Side-chain changes in a nanobody designed against COX assembly mitochondrial protein

The target is COX assembly mitochondrial protein from jawed vertebrates, or possibly one domain of it. The site is a mostly helical surface with a short loop.

Target sequence: MEPPPGTAEEPELRHVEKDVLIPKIMREKARELCSDKVQAFTKCCQESGFLMIVKCQQENAALKECLTTYYNDPAFYEECKIEYLKEREEFRATGIPAKQRQQKLPTSM

Starting nanobody sequence: EVQLVESGGGLVQPGGSLRLSCAASGGTISDSNMGWFRQAPGKEREFVAAILVSFEVTAYADSVKGRFTISADNSKNTAYLQMNSLKPEDTAVYYCAKLDSYGNEDWGQGTLVTVSS

All structures and binding outcomes here are computed predictions, not laboratory measurements. Numbering is sequential along each chain and follows no antibody scheme.

Initially, the nanobody's CDR2 loop lies across target F41, L63 and L67, while its framework and CDR3 cover target F50, M52 and I53. Each mutant changes the nanobody, starting from the best design so far, and is compared with that design.

The first mutant combines F55L and E56G. F55 rests against target K64 and L67, and E56 forms a salt bridge with target R27. Predicted binding is greatly reduced. The mutant cannot be placed reliably on the target, which may reflect loss of the ring, the charge or both.

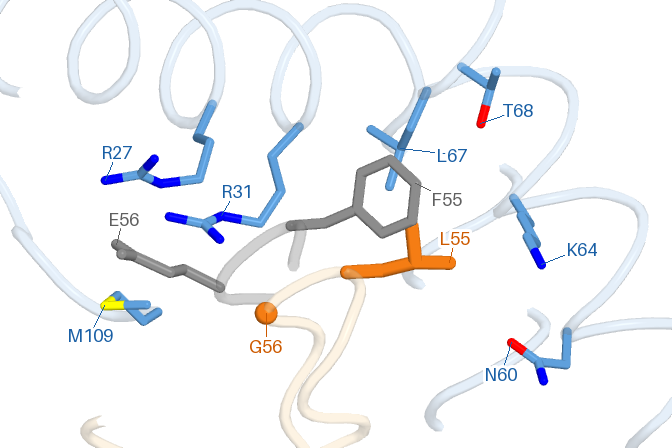
F55L and E56G near target R27, K64 and L67, with old side chains gray, new ones orange and target residues blue. Each close-up shows one of several predicted models, with close polar atoms joined by dashes; some don't hold up in repeat predictions, and the text doesn't count them.

L52W enlarges a leucine that contacts target F41, L63 and K64, while G103D replaces a glycine that grazes target Q57. Predicted binding is essentially unchanged, and neither change is kept. W52 retains L63 and K64 and hydrogen-bonds to target N60, whereas D103 finds no stable partner. Binder N33 loses its hydrogen bond to K64, so gains and losses may cancel.

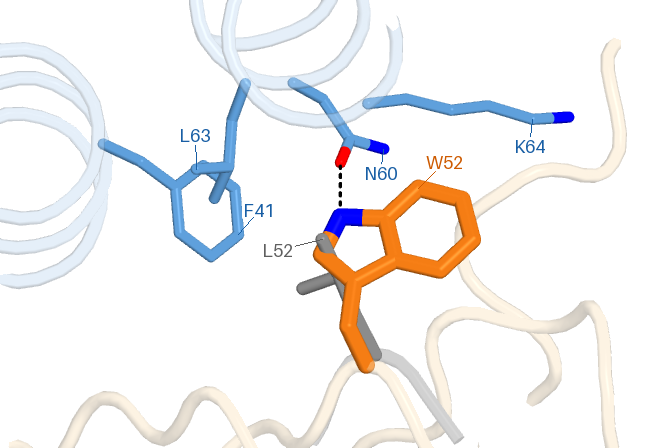
L52W among target F41, N60, L63 and K64.

S54P and F55I alter a serine at the edge of target R27 and the ring lying against target K64 and L67. The mutant ranks far lower and has no dependable placement. Proline restricts the backbone and isoleucine branches close to it, so either could distort CDR2, in addition to the loss of the ring.

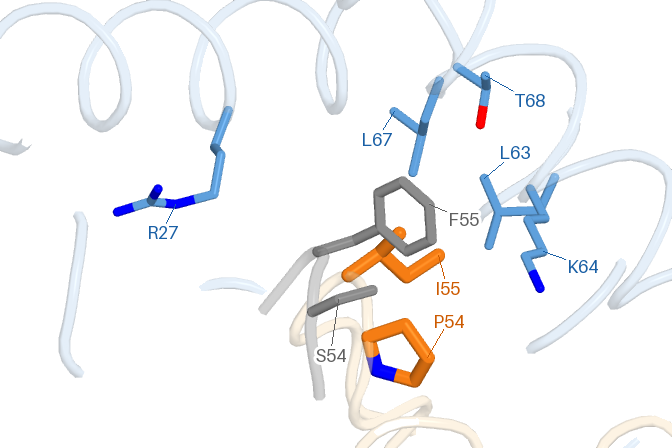
S54P and F55I near target R27, K64 and L67.

F55Y adds a hydroxyl to that same ring, and E105L replaces a glutamate lying against target I53. This mutant ranks about level and is not carried forward. Y55 keeps target K64 and L67, reaches Y71 and hydrogen-bonds to T68, while binder L105 still meets I53. Keeping an aromatic ring appears to preserve the fit, though the added contacts bring no evident benefit.

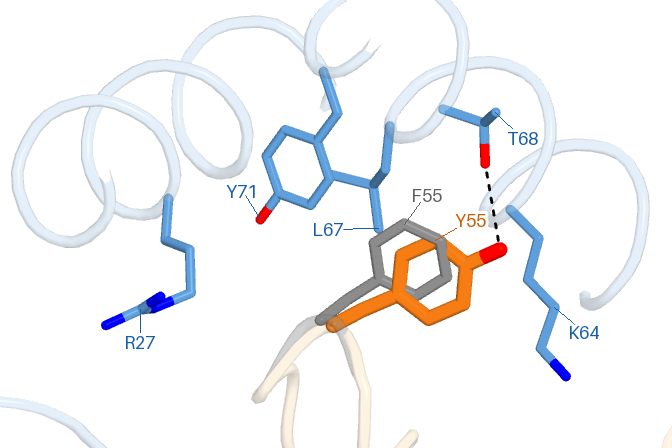
F55Y beside target K64, L67, T68 and Y71.

N33I replaces a CDR1 asparagine that hydrogen-bonds to target N60 and K64, and L52T shortens the leucine touching target F41, L63 and K64. Predicted binding stays about the same, so the starting design stands. I33 contacts target F41 and N60, T52 keeps only F41, and binder V57 picks up L63. New nonpolar contact may offset the lost hydrogen bonds.

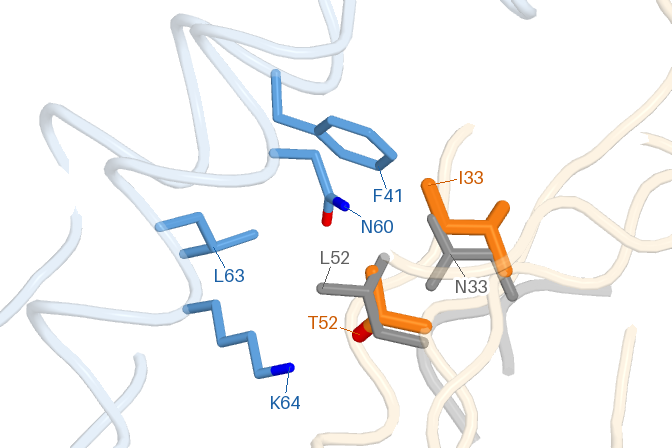
N33I and L52T near target F41, N60, L63 and K64.

E56M removes the charge paired with target R27, and A59S adds a hydroxyl to an alanine set against target F41 and T42. The result is a large predicted loss. M56 makes no lasting contact, and S59 hydrogen-bonds to T42 but leaves F41. Framework contacts with target G49 and F50 also lapse. The new hydrogen bond apparently cannot make up for these losses.

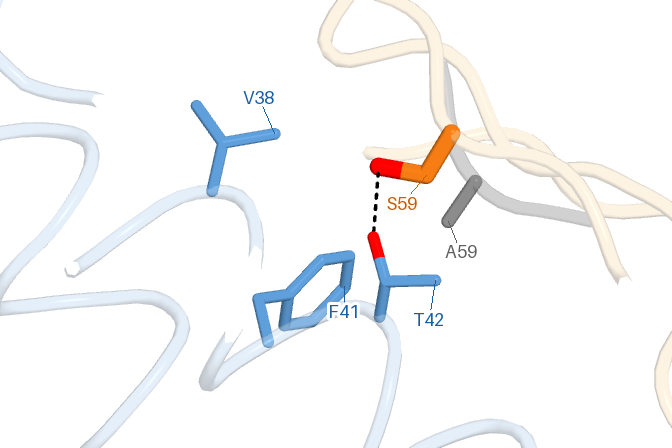
A59S beside target V38, F41 and T42.

L52R puts a charge where leucine meets target F41, L63 and K64, and E56L removes the partner of target R27. This mutant is predicted to bind far worse. It sits differently, with R52 against target M52 and I53 and L56 against target P106. The original arrangement may be disfavored by an arginine near nonpolar residues and a lysine, by the missing salt bridge, or by both.

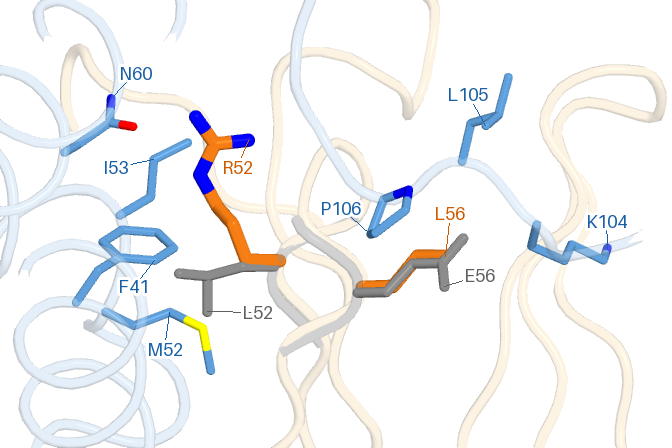
L52R and E56L with target M52, I53 and P106, the earlier binder overlaid on the mutant's pose.

In the next mutant, S54N changes the serine that brushes target R27, and A59K lengthens the alanine facing target F41 and T42. Predicted binding is sharply reduced, and no reliable complex emerges. Lysine may be too long for a space that suits a methyl group, although its effect is not isolated.

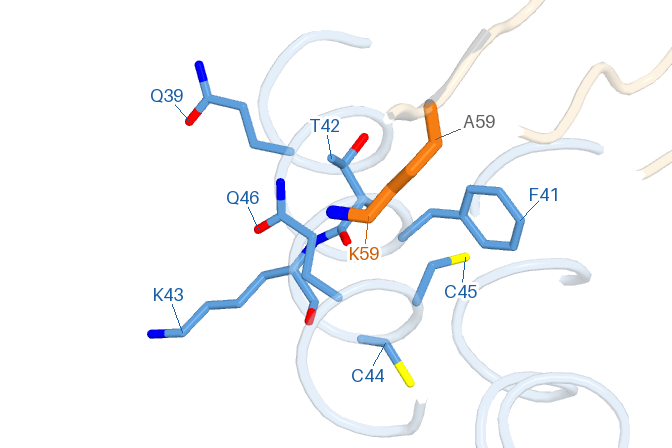
A59K near target F41, T42 and C45, with the mutant overlaid on the earlier design's pose.

L52R is now paired with S101N, changing the leucine on target F41, L63 and K64 and a CDR3 serine that just reaches K64. The mutant ranks much lower, and its position on the target is uncertain. A similar result with different accompanying changes suggests that arginine is poorly suited to position 52.

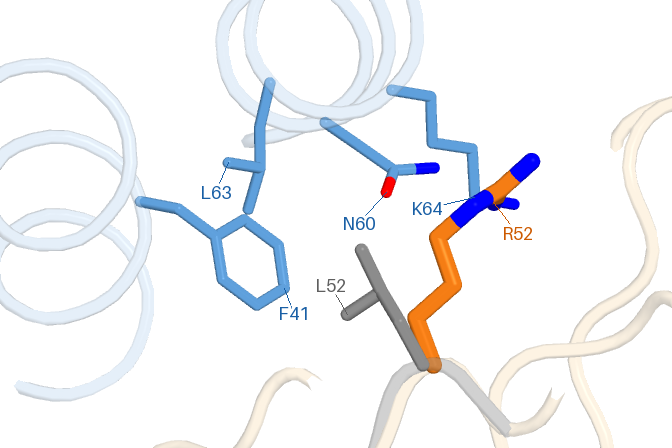
L52R near target F41, L63 and K64, with the mutant overlaid on the earlier design's pose.

N33V and E56G remove the amide bonded to target N60 and K64 and the carboxylate paired with target R27. Together they are predicted to diminish binding. V33 touches only target F41, and G56 has no steady partner. The small nonpolar contact probably does not repay the lost polar interactions.

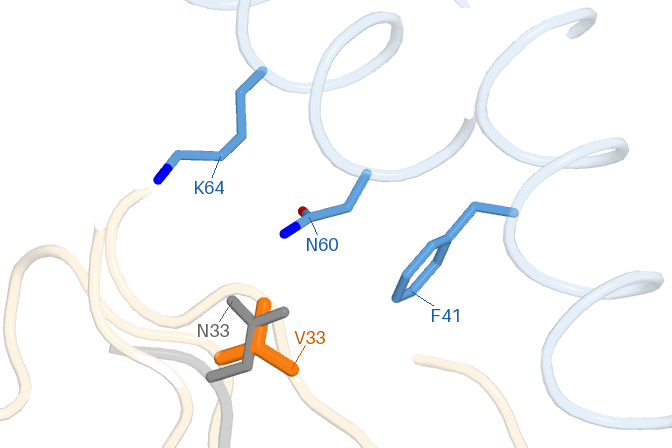
N33V beside target F41, N60 and K64.

Another mutant joins E56G, at the salt bridge to target R27, with Y102S, at a tyrosine without stable target contact. Predicted binding is reduced. G56 only skims R27, and S102 remains unengaged. The lost glutamate is the likelier cause, though Y102 could help shape CDR3.

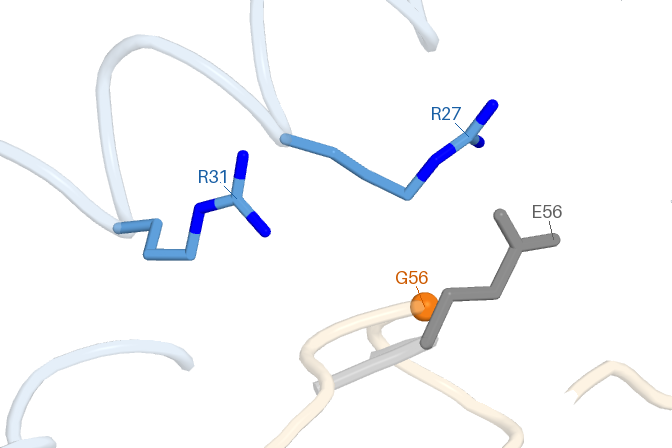
E56G near target R27 and R31.

D31E lengthens an aspartate with no regular target contact, and N33Y replaces the asparagine bonded to target N60 and K64. Predicted binding is improved, making this the best design so far. Y33 lies against target F41 and N60 and hydrogen-bonds to the N60 backbone, while the E31 backbone bonds to K64. Binder F55 trades target K64 for R27 and gains a backbone hydrogen bond to R31, as binder E56 stops resting against R27. Tyrosine plausibly helps by combining nonpolar contact with a hydrogen bond, but the two changes are not separated.

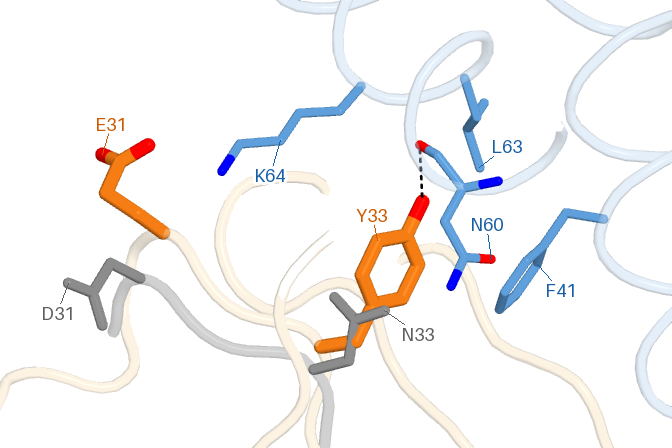
D31E and N33Y near target F41, N60 and K64.

On this new background, E31D restores aspartate where the backbone bonds to target K64, and S101N replaces a serine now touching target A61. The mutant ranks higher, and both changes are carried forward. D31 keeps the backbone bond, which therefore does not need glutamate, and N101 only grazes K64. These contacts do not explain the predicted gain.

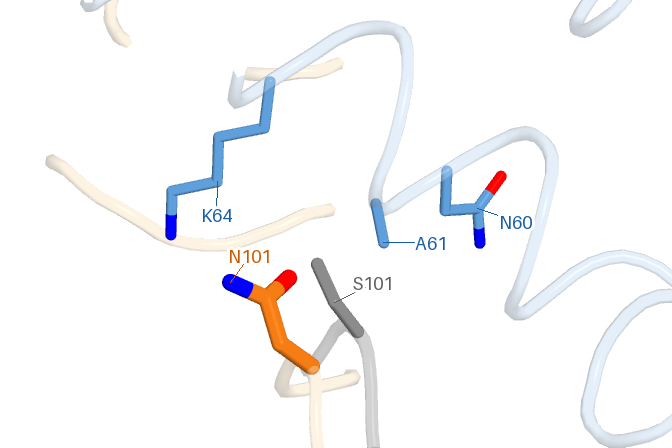
S101N near target N60, A61 and K64.

E56D shortens a glutamate that by now only brushes target R31, and N101S reverts the asparagine at the edge of target K64. A large predicted loss follows. D56 stays marginal, and S101 hydrogen-bonds to K64. Binder Y33 shifts its hydrogen bond from the backbone of target N60 to the side chain, and binder V57 loses target F41 and L63. The cost may thus be indirect, arising from how neighboring residues sit.

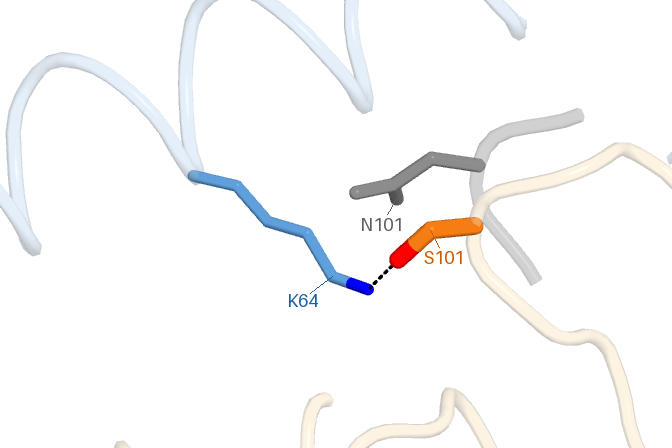
N101S beside target K64.

D31S changes the residue whose backbone bonds to target K64, and F55L replaces the ring now contacting target R27, L67 and Y71. The pair is predicted to bind much worse, with no trustworthy placement. Leucine may be unable to cover the surface that the ring spans, although losing the aspartate could also matter.

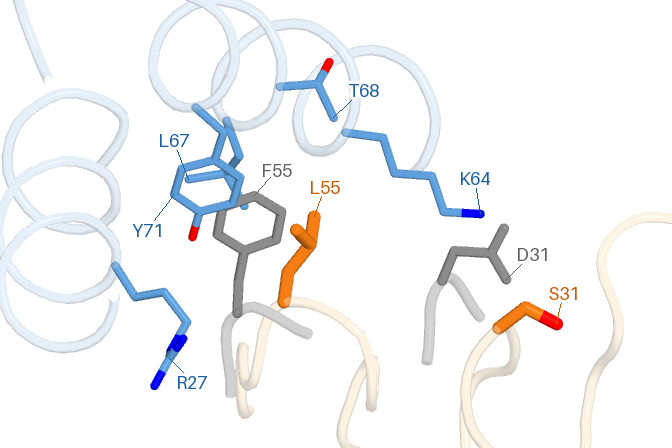
D31S and F55L near target R27, K64, L67 and Y71.

F55V shrinks that same ring position, and A59G removes the methyl group nestled against target F41, T42 and C45. Predicted binding falls steeply, and the complex is poorly defined. Both changes strip nonpolar surface from CDR2, and glycine may also loosen the backbone.

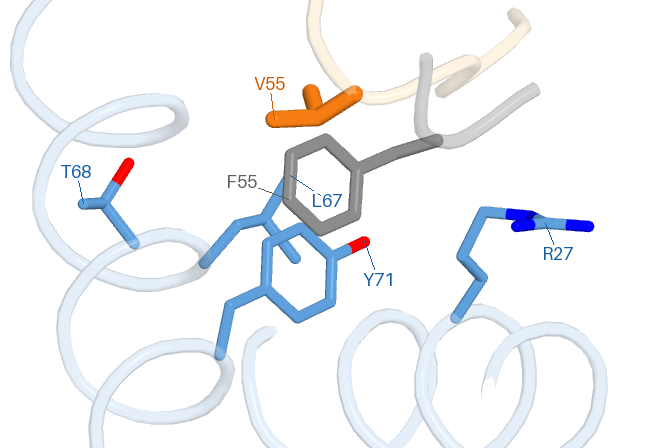
F55V near target R27, L67 and Y71.

L52D replaces the leucine now against target L63 and K64, while T58A trims a threonine in slight contact with target F41 and T42. This mutant ranks far lower and cannot be positioned with confidence. Burying a carboxylate beside L63 is probably costly, though T58A may contribute.

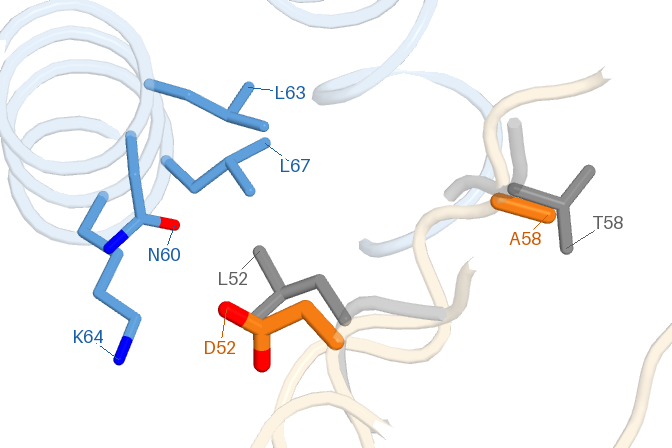
L52D and T58A with target N60, L63, K64 and L67.

L99Y and D100Y change adjacent CDR3 residues, a leucine on target M52 and I53 and an aspartate without steady contact. They are predicted to boost binding, and both are kept. Y99 retains M52 and I53, while Y100 remains unengaged. Binder F47 gains target M52, and binder N101 gains target N60. The broader ring at 99 may cover the nonpolar patch better, or Y100 may alter the loop's shape.

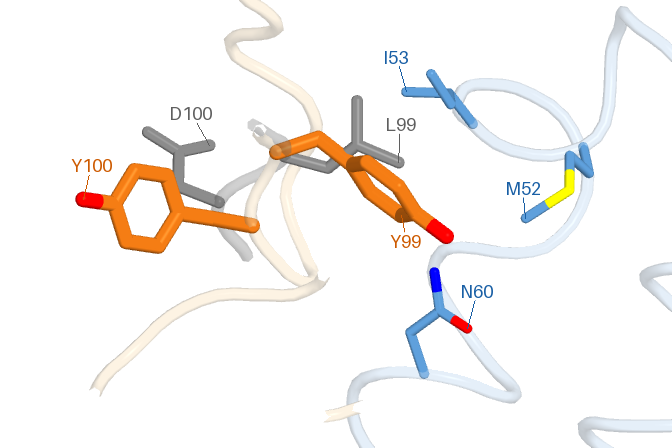
L99Y and D100Y near target M52, I53 and N60.

This mutant is the best design overall. It differs from the start by N33Y, L99Y, D100Y and S101N, ranks far higher, and has a confidently predicted interface.

Final nanobody sequence: EVQLVESGGGLVQPGGSLRLSCAASGGTISDSYMGWFRQAPGKEREFVAAILVSFEVTAYADSVKGRFTISADNSKNTAYLQMNSLKPEDTAVYYCAKYYNYGNEDWGQGTLVTVSS

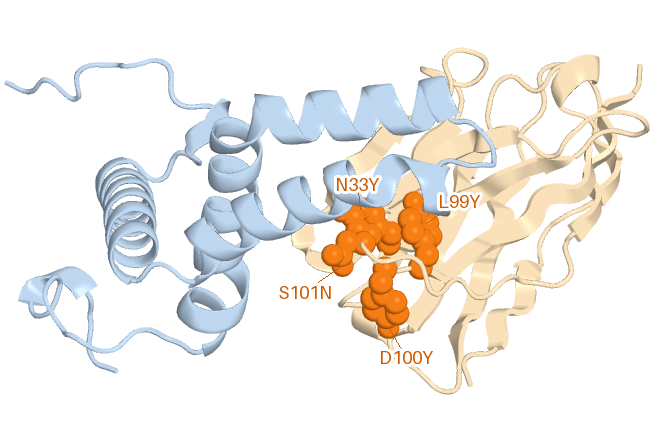
The whole final complex, with the target pale blue, the binder pale orange and side chains that differ from the start as orange spheres.

The predictions favor a binder that covers two largely nonpolar areas, although paired changes make each positional preference an inference. Around target F50, M52 and I53, the interface is carried by binder F37, R45, F47, E105 and W107, with tyrosines at 99 and 100 favored as a pair. Around target F41, N60, L63 and L67, the predictions favor tyrosine at binder position 33, an aromatic ring at 55, a small alanine at 59 and an uncharged residue at 52, where size can vary. Binder V57 and N101 add further contact, and the backbones of 31, 55 and 60 supply hydrogen bonds.

The predictions also favor keeping glutamate at 56: every mutant that replaces it ranks lower, even though its salt bridge is absent from the final design. They disfavor a charge of either sign at 52, aliphatic replacements at 55, and serine, lysine or glycine at 59.